# Nanobody edits against a sunflower B3-domain transcription factor

Target, from a B3-domain family transcription factor of Helianthus annuus: MDPNNNAHSLLKLIKDYDPIFLEIPYDFATLFWGEQLPYDQSLKIIDDDLSWVVRVKRNMSGPVLGDGLTKVVRDSGLKNNDYLLLKAIGPSTLYLSVFKSCIF

Starting nanobody (VHH): EVQLVESGGGLVQAGGSLRLSCAASGSISSILVMGWYRQAPGKQRVVVASILIDGNTEYSNSVKGRFTISRDNAKNTVYLQMNSLKPEDTAVYYCWLADRNLRDYWGQGTQVTVSS

The two are predicted to dock like this:
């Protein structure tokens, strides 16, 4: 069995010039929601200390995380060139990991 | 290395119940979540239920109210009580564990067949 080892995670490089939102690949979306995509529903993002609520929106390319993600970036101390990783750990919960840039 | 062993699958009539078990063994360091996925014939694998390290549980909409996930932390074992089974629940059920190093571990799967 090949248990699709990367379908559970979303990775975002943080750039100061980019709006804070994250497109959800279709393969990721079908894994958690199957045929019924949860547009306008909320997901919970957690780490060991905090929790956040973000909403699933629709754009031209499909589902995105948008409303609420800016607060996640701010509260987590994410800076330009840091990475945000969201691992799905339940039907409506994502676990946050932060990877800080080593360059500066 | 972590190994997951499922048990409890089988054939059951619609409306019936089954209880799946999954025992985790090996070098289990820091568990983030345990849970169950299922894969019906010809379909992609989808999440069924999860239980986080803090005990919080979540269910897909298709099983909410009928399935219950629980965990025995002393035995590193997760259970899935499946009630009011429907033919649509027929699938291979996979136990799943993710650790805080973002690694996923999967069981071999156990077949559940619900006859009409």
């Amino acid at each position: 069995m090949d248990p699709n080892n990367n379908a559970h995670s979303l990775l975002k490089l943080i750039k100061d010039y980019d709006p804070i939102f994250l497109e959800i690949p279709y393969d990721f979306a079908t894994l958690f929601w199957g045929e019924q995509l949860p547009y306008d529903q909320s997901l919970k993002i957690i780490d060991d200390d905090l929790s956040w609520v973000v909403r699933v929106k629709r754009n031209m390319s499909g589902p995105v995380l948008g409303d609420g993600l800016t607060k996640v970036v701010r509260d987590s101390g994410l800076k330009n060139n840091d990475y945000l990783l969201l691992k799905a750990i339940g039907p409506s919960t994502l676990y946050l990991s932060v990877f800080k840039s080593c360059i500066f | 290395e972590v190994q997951l062993v499922e048990s409890g699958g089988g054939l059951v009539q619609a409306g019936g119940s089954l209880r799946l078990s999954c025992a985790a063994s090996g070098s289990i360091s820091s568990i983030l979540v345990m849970g169950w996925y299922r894969q019906a014939p010809g379909k992609q694998r989808v999440v069924v239920a999860s239980i986080l390290i803090d005990g919080n549980t979540e269910y897909s909409n298709s099983v909410k109210g009928r399935f219950t996930i629980s965990r025995d932390n002393a035995k590193n074992t997760v259970y899935l009580q499946m009630n009011s089974l429907k033919p649509e629940d027929t699938a291979v059920y996979y136990c799943w564990l993710a650790d805080r190093n973002l690694r996923d571990y999967w069981g071999q799967g156990t077949q559940v067949t619900v006859s009409s």

The site centres on target strands bearing the hydrophobic L85, I89 and Y95 and the positively charged K87. Around them lie the target's P91–S92 loop, D48 in another loop, a helix carrying T30 and F32, and the N-terminal stretch around H8. The nanobody meets this surface with all three CDRs and part of its framework. Numbering is sequential along each chain and follows no antibody scheme.

The structures are computed, and each edit's effect is inferred from the modelled interface rather than measured. All edits are in the binder, and each round is compared with the parent sequence, the best design up to that point.

## CDR contacts across the target's strands

Round 1 combines E58I, W96V and R100N, giving a far poorer predicted binder. In the parent, the binder's E58 hydrogen-bonds to the target's S92 and T93, W96 rests on target I89, and R100 forms a salt bridge with target D48. The edits remove both charges and an aromatic ring. No reliable pose emerges, and the loss cannot be assigned to one edit.

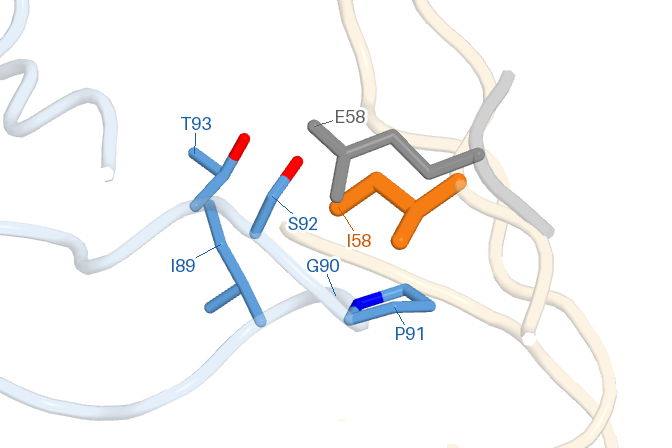
E58I, laid onto the parent's pose near target P91, S92 and T93, with the old side chain gray, the new one orange and target residues blue. Here and below, any dashes link polar atoms that lie close in one sampled model; the discussion ignores those that don't recur across predictions.

In round 2, the CDR3 edit L102F is predicted to be tolerated, with no clear gain. Leucine lies against the target's L85 and K87. Phenylalanine keeps these partners, reaches target L86, Y95 and S97, and adds a backbone hydrogen bond to K87. There is evidently room for a ring, but the extra contact brings no advantage, and the parent stays.

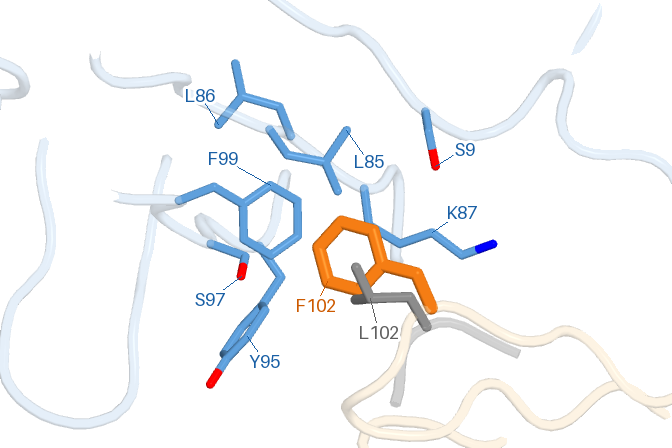
L102F with target L85, K87, Y95 and S97.

Round 3 introduces A98R, which is predicted to be severely damaging. This CDR3 alanine only grazes the target's K87, and the arginine variant cannot be placed with confidence. A long, positive side chain beside a lysine may bring both crowding and repulsion.

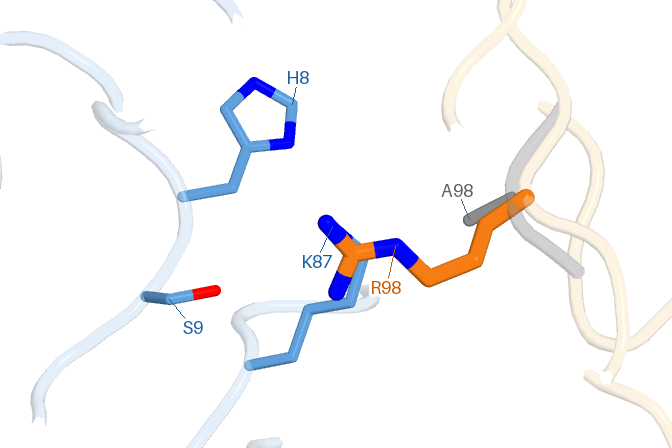
A98R, laid onto the parent's pose near target H8 and K87.

With L32N, Y59R and L102T, round 4 is expected to yield a much weaker binder. The binder's L32 normally covers target I89 and Y95, L102 covers target L85 and K87, and Y59 just brushes target P91. The modelled complex becomes uncertain. Putting polar residues in place of both leucines plausibly costs hydrophobic packing, though the edits are not separated.

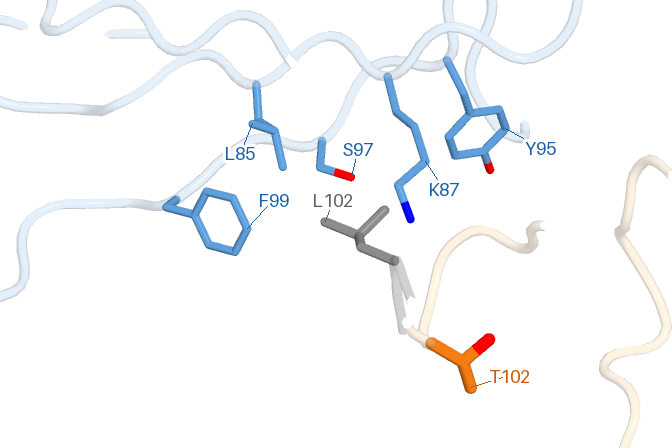
L102T with target L85, K87 and F99.

Round 5 makes R100S alone, and the result is a poorer predicted binder. The CDR3 arginine pairs with the target's D48, whereas serine, short and uncharged, finds no lasting partner. The salt bridge therefore appears to contribute. The starting design remains the parent sequence.

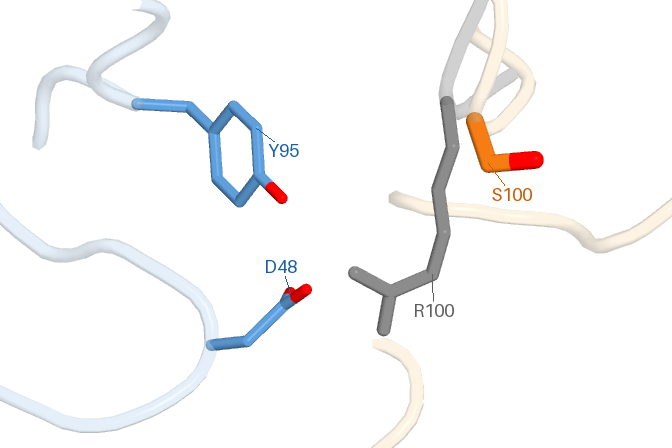
R100S with target D48 and Y95.

## The I89 patch and the P91–S92 loop

L32F, in round 6, is predicted to be neutral. Phenylalanine in this CDR1 position sits on the target's I89 and Y95 just as leucine does, while the binder's L52 loses its contact with I89. The patch seems to accept either hydrophobic residue, and the edit is not kept.

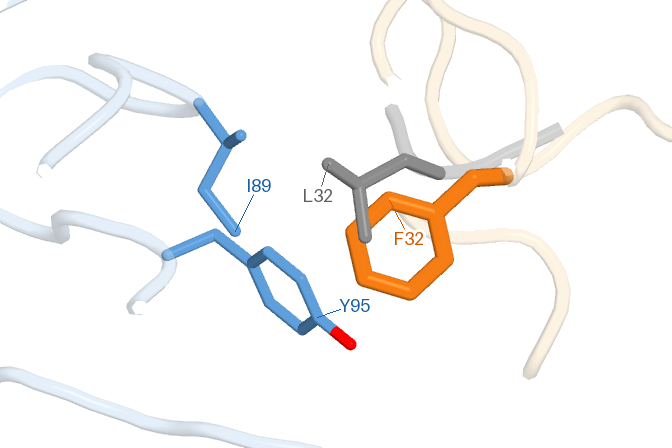
L32F with target I89 and Y95.

Round 7 brings together V33L, E58H and D104F, a set predicted to be highly damaging. In the parent, V33 touches target I89, E58 bonds to target S92 and T93, and D104 forms a salt bridge with target K87. The variant has no dependable pose. Losing the two carboxylates is a likely cause, but crowding by the larger leucine cannot be excluded.

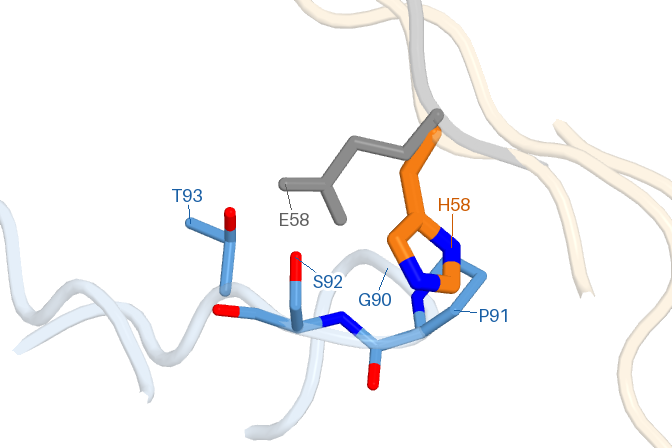
E58H, laid onto the parent's pose near target P91, S92 and T93.

Round 8, with L32V, E58L and R100H, produces a far poorer predicted binder. Valine offers less reach toward target I89 and Y95, leucine cannot reproduce glutamate's hydrogen bonds to target S92 and T93, and histidine is a short, mostly neutral partner for target D48. With no credible pose, the share of each edit is unknown.

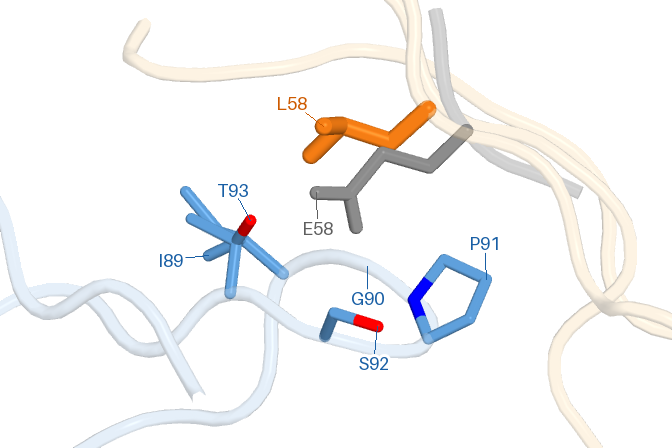
E58L with target G90, P91, S92 and T93.

The E58Q variant of round 9 is expected to be a weaker binder. Glutamine still bonds to the side chains of target S92 and T93 and to the S92 backbone. It loses the bond to the T93 backbone, and its packing moves from S92 to T93. Since the two side chains have nearly the same shape, the target's hydroxyl and backbone donors probably favor a charged carboxylate over a neutral amide.

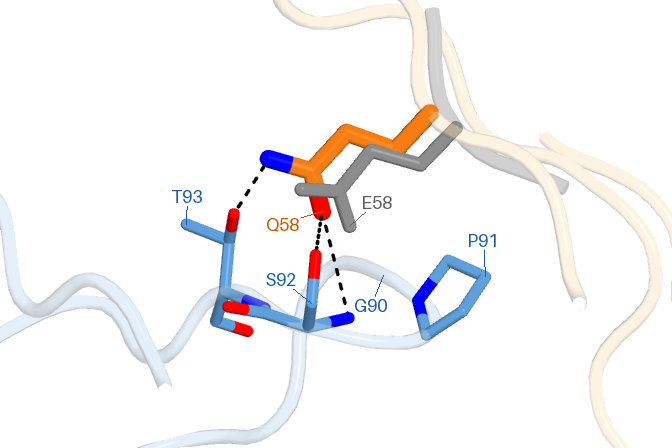
E58Q with target P91, S92 and T93.

Round 10 applies Y59L, L102I and D104E, which together are predicted to be damaging. Binder position 59 remains at the fringe of target P91. E104 preserves the salt bridge with target K87 and gains packing and a hydrogen bond with target H8, but I102 touches only K87, letting go of target L85. That lost packing may matter, although no edit is isolated. The parent sequence is unchanged.

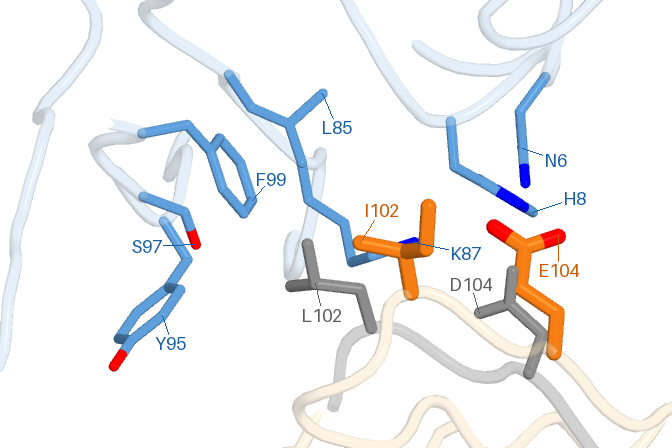
L102I and D104E with target H8, L85 and K87.

## CDR2 beside the I89 strand

In round 11, S50R is predicted to be very damaging. The binder's S50, in CDR2, hydrogen-bonds to the backbone of target I89, and with arginine there the complex has no well-defined arrangement. A long, charged side chain is probably hard to accommodate so close to the strand.

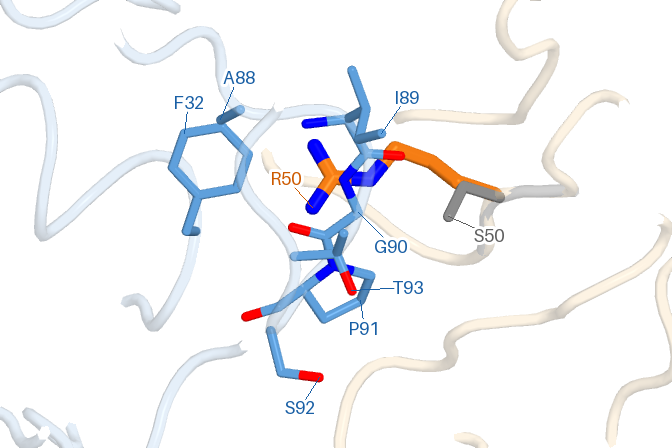
S50R, laid onto the parent's pose near target F32, I89 and G90.

Round 12 makes S50N, and this variant is expected to be a much weaker binder. It too lacks a trustworthy pose. Asparagine is fairly small and can form hydrogen bonds, so polarity alone is not enough. The bond to the target's I89 backbone may depend on the reach and geometry of a hydroxyl.

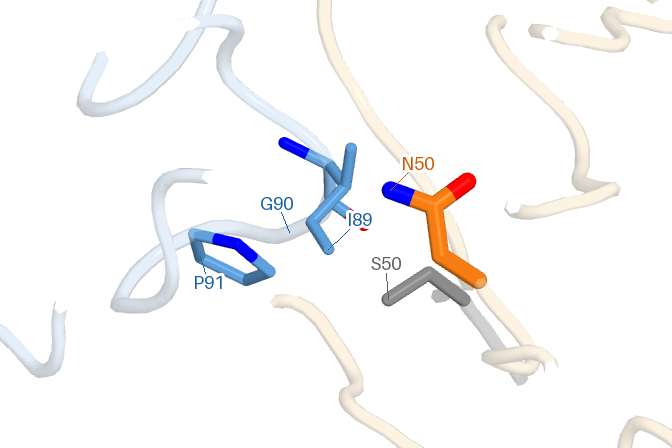
S50N with target I89, G90 and P91.

L52Y, the edit of round 13, is predicted to be tolerated without improving on the parent. Tyrosine retains leucine's contact with the target's I89 and extends to target T93. The added bulk fits but seems to offer nothing further, so leucine stays.

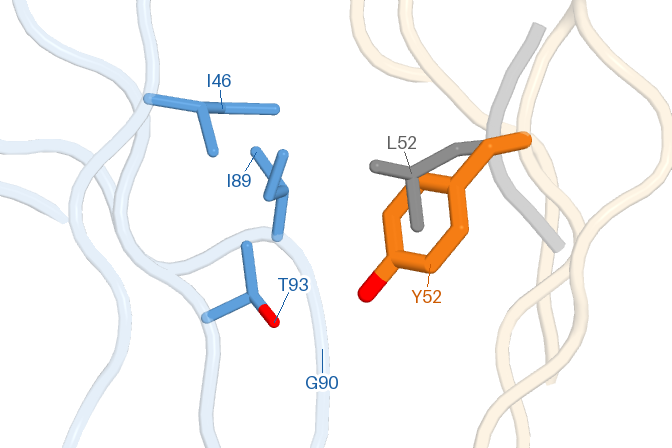
L52Y with target I89 and T93.

Round 14 introduces I53W and gives a better predicted binder. Isoleucine at this CDR2 position has no consistent contact with the target, while tryptophan lies against target I46 and Y95. The binder's E58 also gains packing on target G90. The large indole probably helps by covering hydrophobic surface that isoleucine leaves unused. This variant becomes the parent sequence.

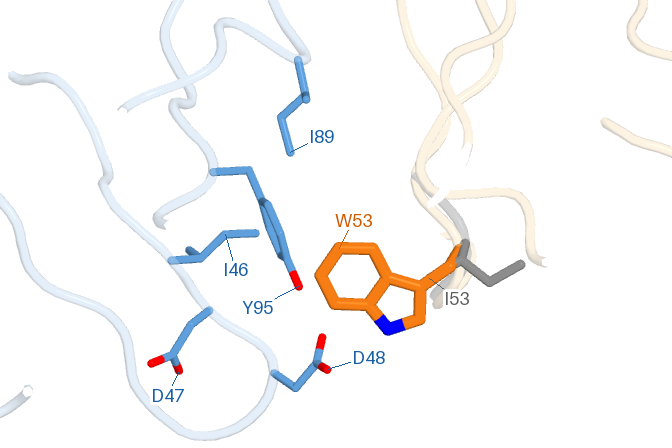
I53W with target I46 and Y95.

In round 15, S50T leaves predicted binding essentially unchanged. Threonine keeps the hydrogen bond to the target's I89 backbone and adds packing on I89 and G90. This fits the idea that a short side chain with a hydroxyl suits the position, but the edit is not carried forward from this round.

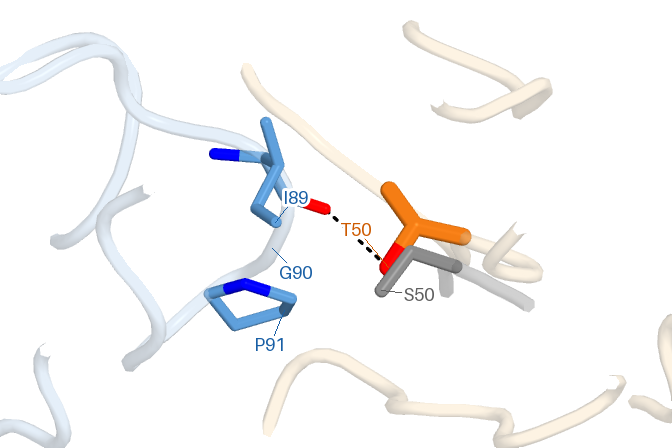
S50T with target I89 and G90.

## CDR2 and CDR3 around the central strands

Round 16 combines W53I, E58H and L102A, and the variant is a far poorer predicted binder. The edits withdraw the indole from target I46 and Y95, replace the carboxylate at target S92 and T93, and trim the side chain resting on target K87. No convincing pose remains. The first edit undoes an established gain, but the other two may well add to the loss.

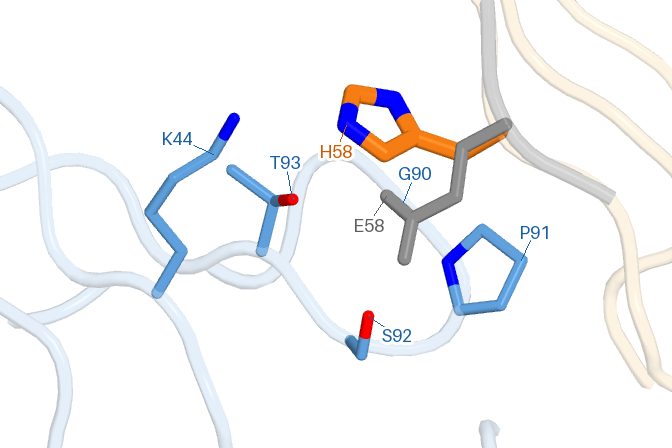
E58H, laid onto the parent's pose near target P91, S92 and T93.

Round 17 makes S50T, L52I and W96S, a combination predicted to be advantageous. T50 keeps the backbone bond to target I89 and packs on I89 and G90, and I52 takes over leucine's contact with I89. In CDR3, S96 gives up tryptophan's contacts with target H8 and I89. Elsewhere, the binder's W53 gains target I89, L102 gains target L85 and W106 gains target P3, while Y37 leaves target H8.

Removing a bulky ring may let the surfaces settle together differently. However, S50T alone is neutral and neither of the other edits is made alone, so none can be given the credit. All three enter the parent sequence.

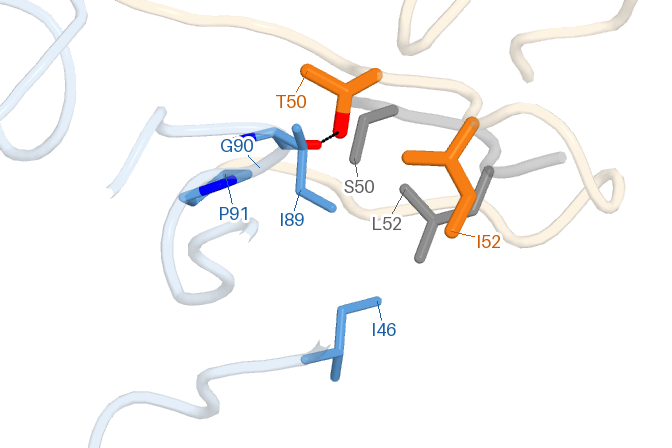
S50T and L52I with target I46, I89 and G90.

With T50M, Y59V and L102T, round 18 is expected to give a weaker binder. Methionine packs on target F32, I89 and G90 but lacks the backbone hydrogen bond, and V59 stays marginal to target P91. T102 only skims target N6, L85, K87 and F99, where leucine packs on the last three. The binder's W53 also loses target I46 and I89. Any of these losses could contribute, and the parent is retained.

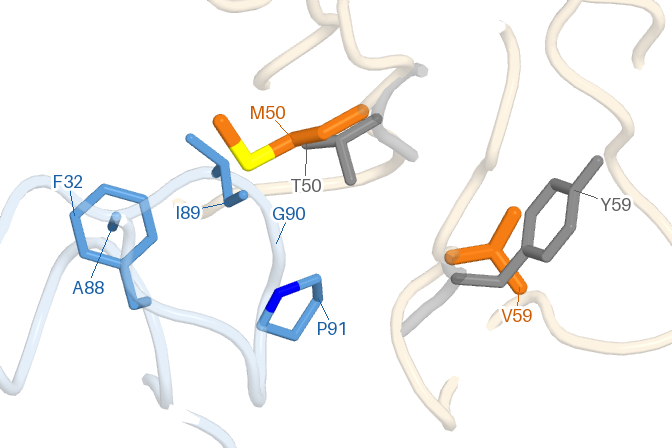
T50M and Y59V with target F32, I89, G90 and P91.

Round 19 makes E58I alone, which is predicted to be severely damaging. Isoleucine packs on target G90, P91 and T93 but forms none of glutamate's hydrogen bonds to S92 and T93. The nanobody shifts, with W53 leaving target I89 and W106 leaving target P3. Those bonds thus appear to hold the pose, and their loss may also contribute to the outcomes of rounds 1, 7, 8 and 16.

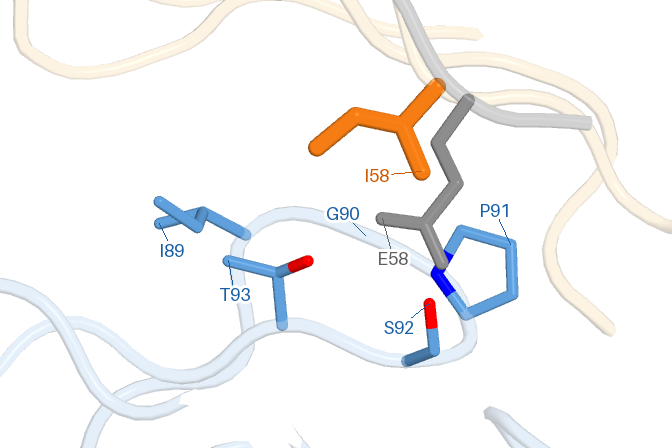
E58I with target G90, P91, S92 and T93.

## The resulting complex and the target's preferences

The best design is that of round 17, carrying S50T, L52I, I53W and W96S. It is a far better predicted binder than the start, although its modelled interface is only moderately confident.

Final nanobody: EVQLVESGGGLVQAGGSLRLSCAASGSISSILVMGWYRQAPGKQRVVVATIIWDGNTEYSNSVKGRFTISRDNAKNTVYLQMNSLKPEDTAVYYCSLADRNLRDYWGQGTQVTVSS

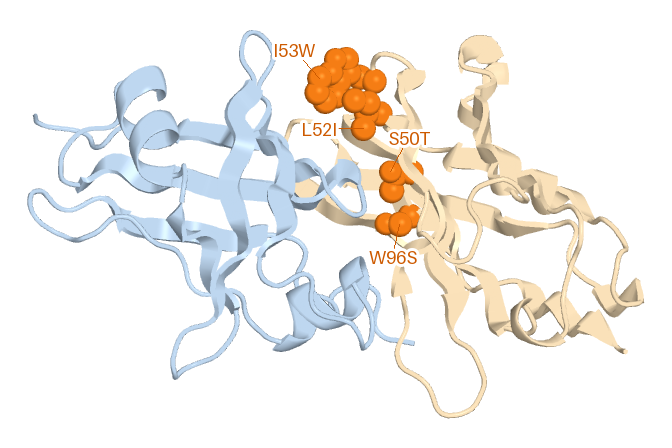
The whole final complex, with the target pale blue, the binder pale orange and side chains that differ from the start as orange spheres.

The predictions favor hydrophobic cover for the target's I89 and Y95, supplied by binder positions 32, 33, 52 and 53. Tryptophan at 53, reaching target I46, is the one edit that helps on its own, while larger rings at 32 and 52 are merely tolerated. Binder position 102 suits leucine or phenylalanine over target L85 and K87. Position 96 need not be aromatic, at least alongside T50 and I52.

The polar contacts appear more exacting. The models favor glutamate at binder position 58 for target S92 and T93, serine or threonine at 50 for the target I89 backbone, and arginine at 100 for target D48. The binder's D104 pairs with target K87, though its contribution is never isolated. The predictions argue against glutamine or isoleucine at 58, arginine or asparagine at 50, arginine at 98 and serine at 100, and against trading these polar bonds for extra packing.